Biochemist: The target is juvenile hormone esterase binding protein from Acalyptratae.

Target sequence: MLRVINFRRTLVTSFKTKELCNNKLLLPNHRSSSNIPNPDHSNFHLDGSRSLPRLMDFPETLWPSTINTLRNWILIQFIIRPYFDREFTIKDFVYGAKQALQIISRKLLNGEFDALNGFVSKEAINELKPTIQKLSVAQRKQLEINKTDIYFAFPYQVGIIFDEEQEKIQKRWVEITMVFHVLRGLTEMRNRGEEIPWNMGSLPEYQDKVFVCNYRFKKEFTNGNVSDWTVNALNHFKPIDLVREK

Starting minibinder: MSKKEKIIIVAIVLPIVIALIYKLFKYGFDNDPDGWLFKRYFGKDAGKYRSRRFPQIMKLITESLVRFFLRLLE

The predicted pose of the binder on its target:
């Protein structure tokens, strides 16, 4: 509960800085090649510029959007709470999403794909498995995320999906894309009483320790058929790998 | 403030708020860079479901917003 309150204050502060970074990462050319896997043609080095390859074909987002934040709030207050779940709060969702990140990332590290059932959709597991099995031991260790190392997390996009089925039952889902900013070793830094520098992203000593995770959660809210949250898309990446790619 | 004055204010503000929300969401649906998500769930009909999703979202928002404003009149 106290963590949720502090997290909200962190989100507000971070919204003030998003404009400086979003334009770089939203450039179409950064991920434009649909016919060629990557612009680096060095013949076969698909991930030669990245220390951590892409886990899924899922967009890599770093910063919040003011427009999306407003849309998310409207969808929560005027659709999700009134029609789907009166008790829904974004704070409780984010708290649970941090727990899920830690659990899923540990299972990914250990290669426990059968244990991911119920947390991650079957389609996402099938897409993740070949990529994770090709990772080196060092790369696989970078997948593990401790929730206490998360210094910033926010819901990037809330989506509502309707399926006007055969006639009688309208299927309804909510998808929430979470973005987590993680500093490896943050827990130990805070135990020593150290604070994160305000210019951390500029300091070379932190650039290899900063990770970002994008997780898309989906839950069915069809009348009489409410499911649990499951992750249907995810990526773990380093912001510095995006800069090196361009 | 009299009930008549509250009703007049709501009658002016509510349509403006609905119109602003409509433009906000219309912009998002027209510029959604992740349209492939609907392809993944709905295949070749993805564009069709996106179109029907926007009117349903606006209907639900409008209904909920009207109820909120009517509650403020009480």
């Amino acid at each position: 509960m106290l963590r949720v309150i502090n997290f909200r204050r962190t989100l507000v502060t971070s919204f003030k800085t998003k404009e400086l970074c979003n334009n770089k990462l939203l450039l179409p050319n950064h991920r434009s090649s649909s016919n060629i896997p990557n612009p680096d043609h060095s013949n076969f080095h698909l991930d030669g510029s990245r220390s951590l390859p892409r886990l899924m074909d899922f967009p890599e987002t770093l910063w919040p959007s003011t427009i999306n934040t407003l849309r998310n709030w409207i969808l929560i207050q005027f659709i999700i709470r009134p029609y789907f779940d009166r008790e829904f709060t974004i704070k409780d969702f984010v708290y649970g999403a941090k727990q899920a990140l830690q659990i899923i990332s540990r299972k990914l590290l250990n290669g426990e794909f059968d244990a991911l059932n119920g947390f991650v959709s079957k389609e996402a597991i099938n897409e993740l498995k070949p990529t994770i099995q090709k990772l080196s031991v060092a790369q696989r260790k970078q997948l593990e995320i401790n929730k206490t190392d998360i210094y910033f997390a926010f819901p990037y996009q809330v989506g509502i999906i309707f399926d006007e089925e055969q006639e009688k039952i309208q299927k309804r889902w909510v998808e929430i894309t979470m973005v987590f900013h993680v500093l490896r070793g943050l827990t130990e830094m805070r135990n020593r009483g150290e604070e994160i520098p305000w210019n951390m992203g500029s300091l070379p000593e932190y650039q290899d320790k900063v990770f970002v995770c994008n997780y898309r959660f989906k839950k069915e809210f069809t009348n009489g058929n409410v499911s649990d949250w499951t992750v249907n898309a995810l990526n773990h990446f380093k912001p510095i790998d995006l800069v090196r790619e361009k | 403030m009299s009930k008549k004055e509250k009703i007049i204010i709501v009658a002016i503000v509510l349509p403006i708020v609905i119109a602003l929300i409509y433009k906000l969401f219309k912009y998002g649906f027209d510029n959604d860079p992740d349209g492939w998500l609907f392809k993944r769930y709905f295949g070749k009909d993805a564009g069709k479901y996106r179109s029907r999703r926007f009117p349903q979202i606006m209907k639900l928002i409008t209904e909920s917003l009207v109820r909120f404003f009517l509650r403020l009149l009480e």

Structural biologist: Every structure and binding outcome here is computed rather than measured.

Biochemist: Binder S64 rests against target F78 and hydrogen-bonds to its backbone. Is it true, as my colleague thinks, that S64A weakens predicted binding?

Structural biologist: Yes, greatly. No reliable bound arrangement emerges. Alanine lacks the hydroxyl, so that hydrogen bond probably matters.

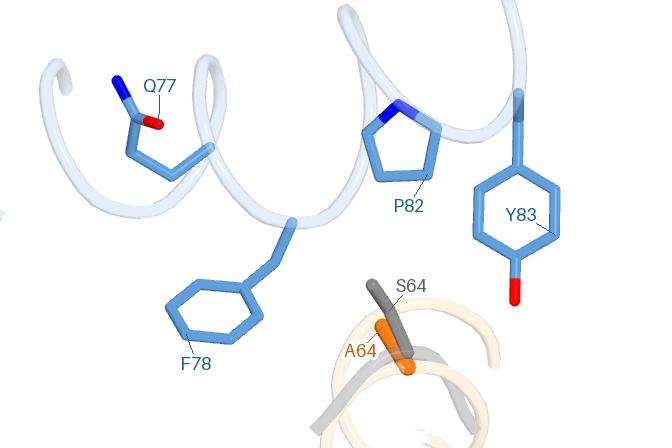
S64A near target F78 and Y83, with the old side chain gray, the new one orange and target residues blue. Only one of the repeated predictions is pictured each time, with dashes for its possible hydrogen bonds; a bond that most other predictions lack is treated as absent in the text.

Biochemist: Binder F25 lies against target R71, I74 and L75, while Y49 has no stable contact. Is F25Y with Y49M predicted to bind less or more avidly?

Structural biologist: Far less avidly. The binder cannot be placed with confidence, and either mutation could be responsible.

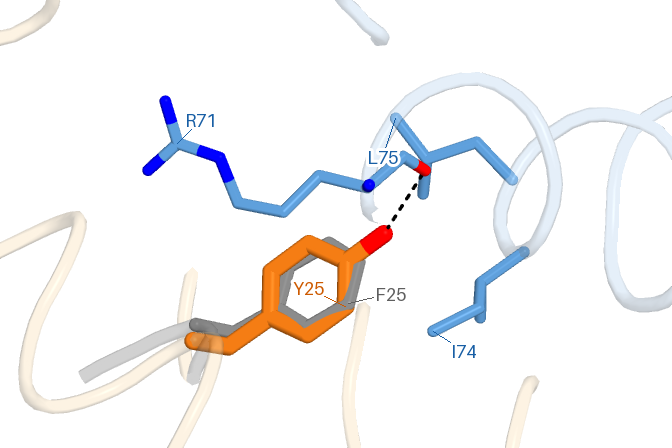
F25Y beside target R71, I74 and L75.

Biochemist: F25I alone changes that same contact with target R71, I74 and L75. Is predicted binding up, down or flat?

Structural biologist: Sharply down. The binder shifts, bringing its Y27 against target I67, but I25 reaches only target R71. Isoleucine seems too short to replace the ring.

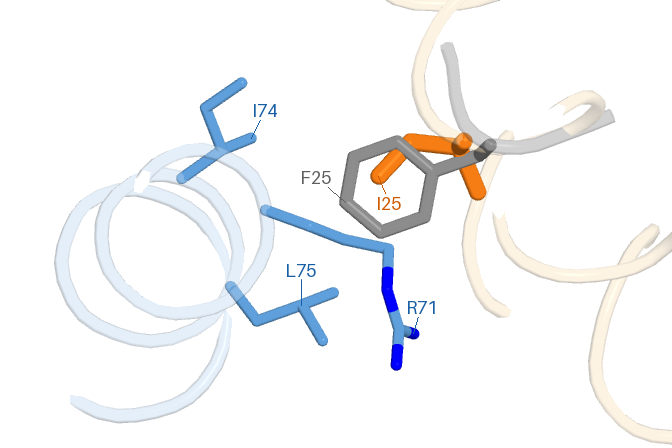
F25I beside target R71, I74 and L75.

Biochemist: Binder L60 nestles among target I79, Y83 and F162, its backbone hydrogen-bonding to Y83. My colleague expects L60V to bind more poorly. Do the predictions agree?

Structural biologist: Yes, far more poorly, with no dependable complex. Valine probably cannot span this hydrophobic patch, and it suits helices less well.

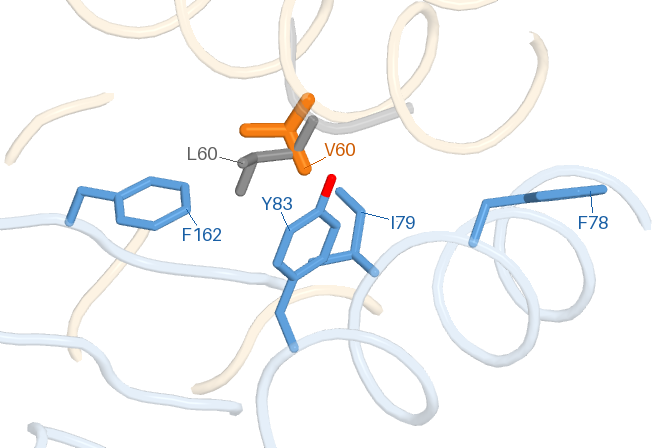
L60V overlaid on the parent's pose, with target I79, Y83 and F162.

Biochemist: Now F25Y is paired with G28L, at a glycine that grazes target R71. Less or more avid in the model?

Structural biologist: Much less avid, with no convincing placement. Leucine's own effect cannot be separated from the tyrosine's.

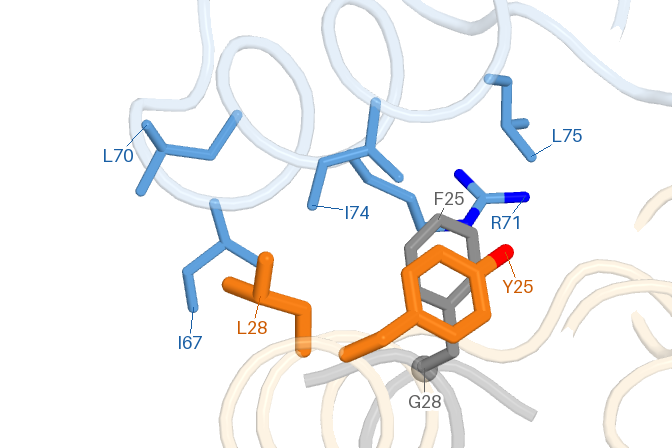
F25Y and G28L with target I67, R71, I74 and L75.

Biochemist: Binder R53 hydrogen-bonds to the backbone of target I160. Up, down or flat for predicted binding after R53N?

Structural biologist: Up, so this becomes the parent. The binder shifts, N53 just brushes target F162, and L60 loses its backbone bond to target Y83. A shorter, neutral residue may fit more easily, but the contacts do not explain the gain.

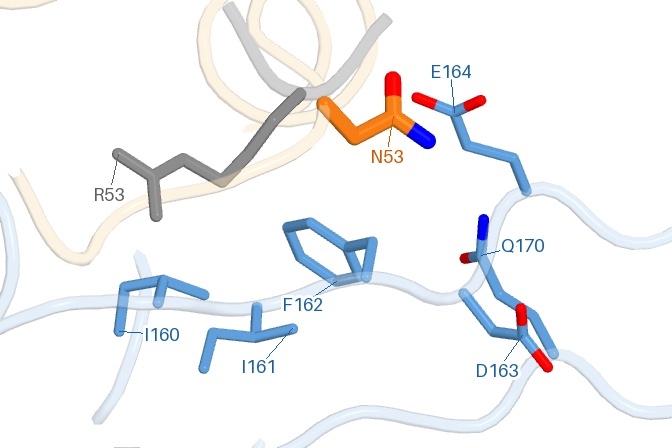
R53N near target I160, F162 and E164.

Biochemist: On this parent, F25Y joins R52T, at a position without a stable contact. Is my colleague right to expect tighter binding?

Structural biologist: No, it is predicted to be weaker. Y25 keeps the ring's contacts and hydrogen-bonds to target R71's backbone. In the shifted complex, T52 meets target E164 and binder R40 pairs with target D57. These additions leave the loss unexplained.

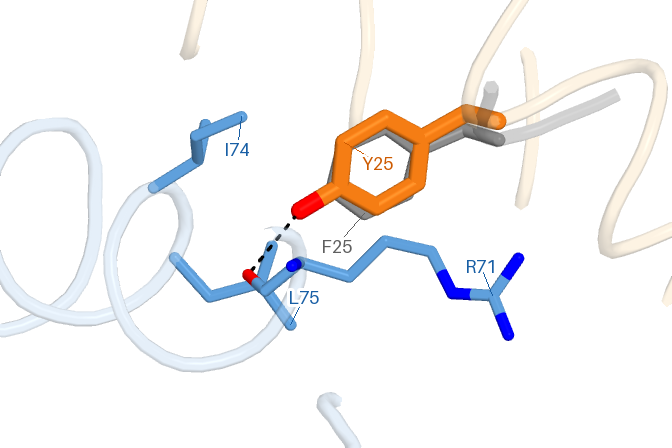
F25Y with target R71, I74 and L75.

Biochemist: Binder I61 sits against target I74, F78 and I79, while F38 has no regular partner. Would F38L with I61T bind less or more avidly?

Structural biologist: Less avidly, by prediction. L38 stays unengaged and T61 only skims those three residues, although a shift restores binder L60's backbone bond. Small, polar threonine may suit this greasy surface poorly, but F38L could contribute.

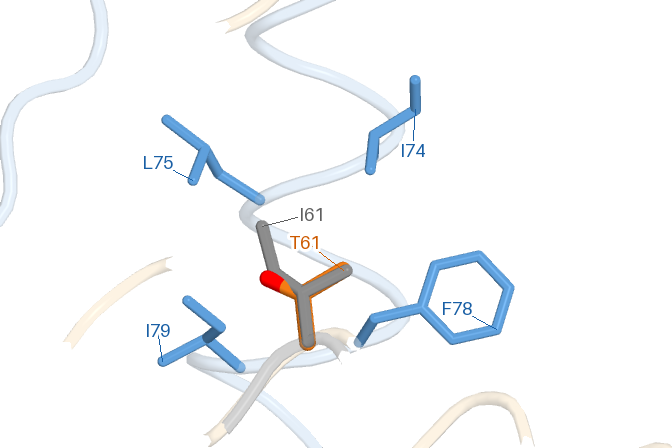
I61T among target I74, F78 and I79.

Biochemist: Binder F42 has no lasting contact, and L60 meets target I79, Y83 and F162. Up, down or flat after F42N with L60F?

Structural biologist: Predicted binding is about flat, so the parent stays. F60 keeps all three partners, and a shift lets binder Y49 hydrogen-bond to target I160's backbone. The patch apparently accepts a larger hydrophobe.

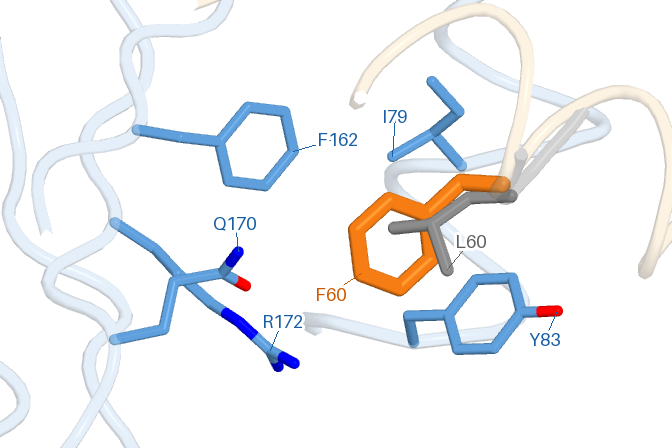
L60F against target I79, Y83 and F162.

Biochemist: Binder N53 lightly touches target F162. Is it true, as my colleague suspects, that N53Q lowers predicted affinity?

Structural biologist: Yes. Q53 lies against target F162 and hydrogen-bonds to its backbone, with the binder shifting. Length may be a drawback here, as with arginine, though the contacts alone do not show why.

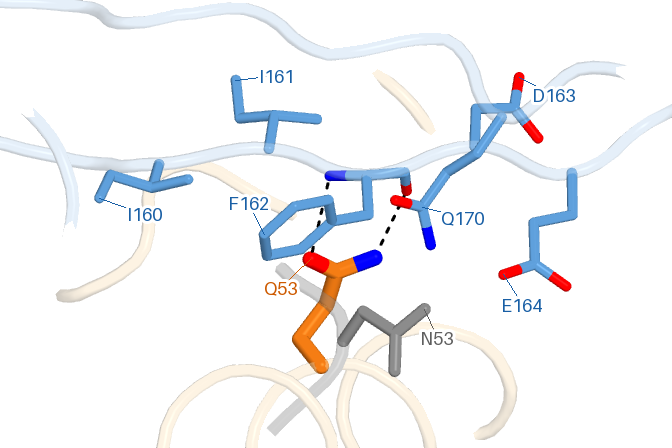
N53Q near target I160, F162 and E164.

Biochemist: At that same position, N53D comes with R67P, where arginine hydrogen-bonds to target Y83. Less or more avid?

Structural biologist: Far less avid in the model. D53 meets target F162 and binder L60 regains its backbone bond, but P67 holds no contact. Proline may disturb the third helix, or the new negative charge may be unwelcome.

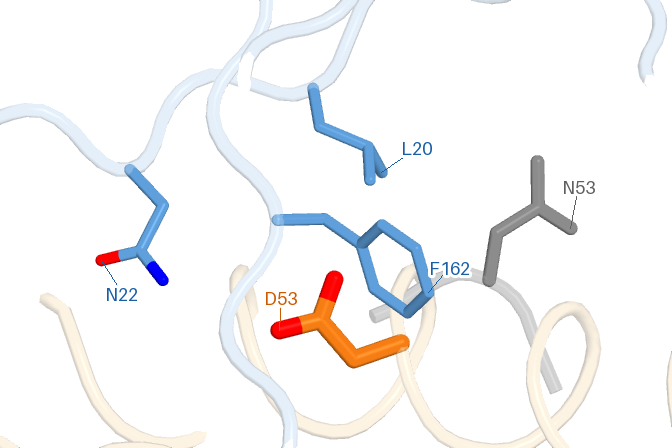
N53D with the parent overlaid on the new pose, near target L20, N22 and F162.

Biochemist: Binder E63 hydrogen-bonds to target Y83, and L65 leans on target F78. Is predicted binding up, down or flat after E63M with L65Y?

Structural biologist: Steeply down. The binder moves, and Y65 still meets target F78, but M63 only grazes Y83. The lost hydrogen bond and the bulkier ring are both plausible causes.

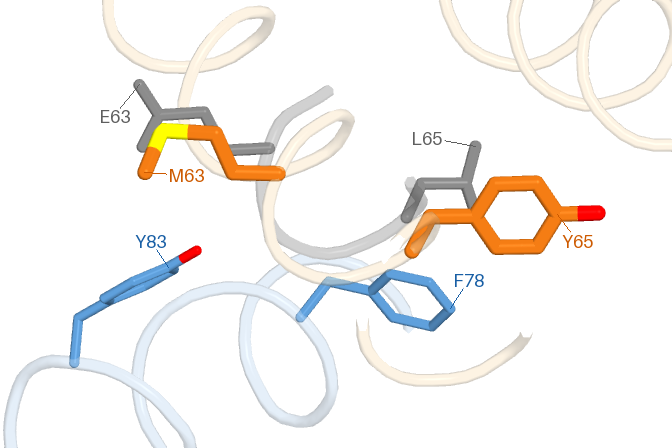
L65Y and E63M with target F78 and Y83.

Biochemist: Binder L24 contacts target L70 and R71, with a backbone hydrogen bond to the latter. My colleague thinks L24K, plus L65A beside target F78, binds more strongly. Your opinion?

Structural biologist: No, predicted binding is far weaker, with no trustworthy arrangement. Both mutations remove leucines from hydrophobic contacts, which could explain it.

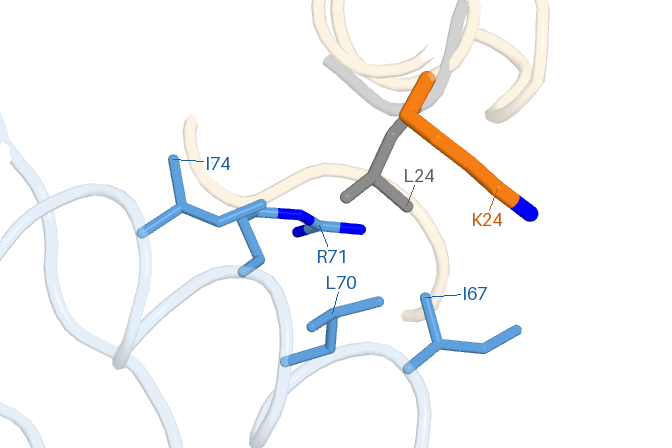
L24K near target L70, R71 and I74.

Biochemist: Y49F changes a residue with no steady partner, and L65R replaces the leucine on target F78. Is this variant expected to bind less or more avidly?

Structural biologist: Much less avidly, and its placement is uncertain. A charge beside target F78 may be costly, though Y49F cannot be excluded.

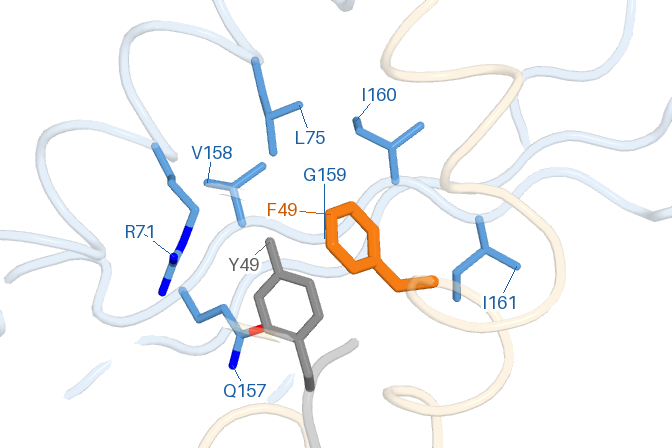
Y49F overlaid on the parent's pose, near target Q157, G159 and I160.

Biochemist: Binder G28 grazes target R71, and L37 has no stable contact in this parent. Up, down or flat after G28Y with L37M?

Structural biologist: Up in the prediction, and both carry forward. Y28 meets target I67, N68 and R71 and hydrogen-bonds to Q157, while M37 covers target G159, I161 and E175. As the binder shifts, its D34 bonds with target R71 and Q157, and its W36 reaches target A233. Either mutation may help by filling unused space.

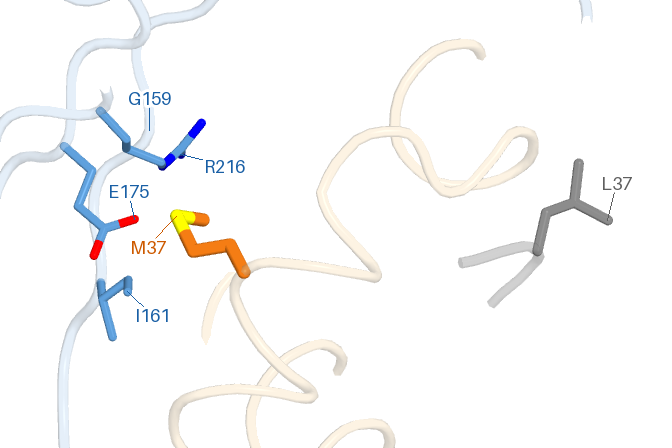
L37M with the parent overlaid on the new pose, beside target G159, I161, E175 and R216.

Biochemist: Binder L60 still contacts target I79, Y83 and F162, and R67 hydrogen-bonds to that Y83. Is my colleague right that L60E with R67S binds more poorly?

Structural biologist: Yes, far more poorly by prediction, with no credible complex. Burying glutamate among hydrophobic residues is probably costly, and serine may not reach target Y83.

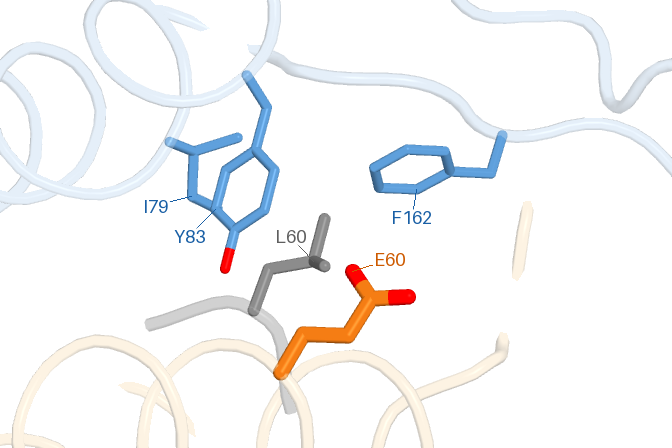
L60E overlaid on the parent's pose, with target I79, Y83 and F162.

Biochemist: Binder P33 brushes target Q157. Binder Y41 contacts target I161, E175 and K218, hydrogen-bonding to the last two. Up, down or flat after P33G with Y41R?

Structural biologist: Predicted binding is up, and both are kept. G33's backbone hydrogen-bonds to target Q157, and R41 lies along target I161 and W173, near the like-charged K218. Binder M37 gains target R216, but Y28 loses target N68 and binder D34 loses both bonds. Freeing the backbone from proline may help, though these mixed changes credit neither mutation alone.

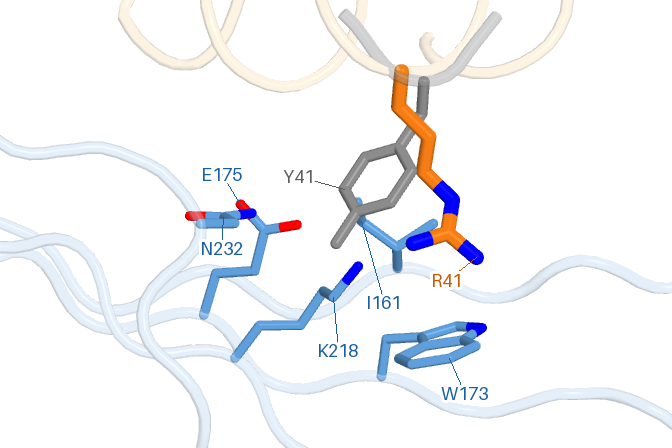
Y41R among target I161, W173, E175 and K218.

Biochemist: Which design is best overall?

Structural biologist: The one carrying G28Y, P33G, L37M, Y41R and R53N. It is predicted to bind far better than the start, with a confidently modelled interface.

Final sequence: MSKKEKIIIVAIVLPIVIALIYKLFKYYFDNDGDGWMFKRRFGKDAGKYRSRNFPQIMKLITESLVRFFLRLLE

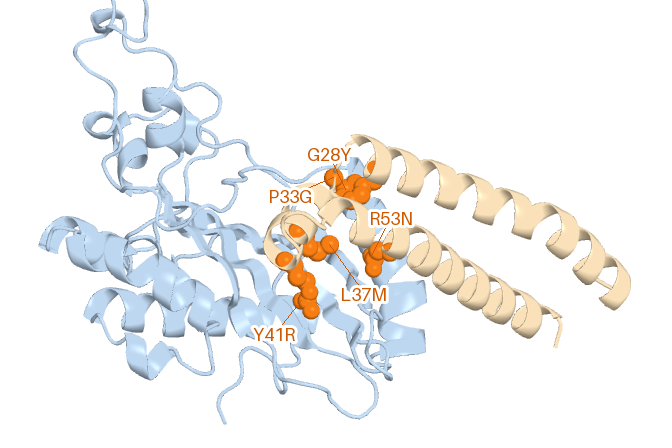
The final complex, with the target pale blue, the binder pale orange and side chains that differ from the start as orange spheres.

Biochemist: What does this target want from a binder?

Structural biologist: The predictions favor hydrophobic side chains at binder I21, L24, F25, I57, L60, I61 and L65, covering the target's helical surface from L70 to Y83 and nearby F162. Single mutations argue most clearly for phenylalanine at 25, a hydrophobe larger than valine at 60, serine at 64 and asparagine at 53, which in the final model bonds to the backbone of target I160 and F162. Binder E63 and R67 supply hydrogen bonds to target Y83.

Toward the target's strands, the predictions favor binder Y28 with M37, and G33 with R41, each supported only as a pair. Alongside them, binder W36 provides aromatic packing and R40 a salt bridge to target E127.

They disfavor shrinking binder F25 or L60, removing the hydroxyl at 64, and lengthening 53. Paired mutations also caution against charges at 24, 60 or 65, tyrosine at 25, and proline at 67. An extra hydrogen bond does not by itself ensure better predicted binding.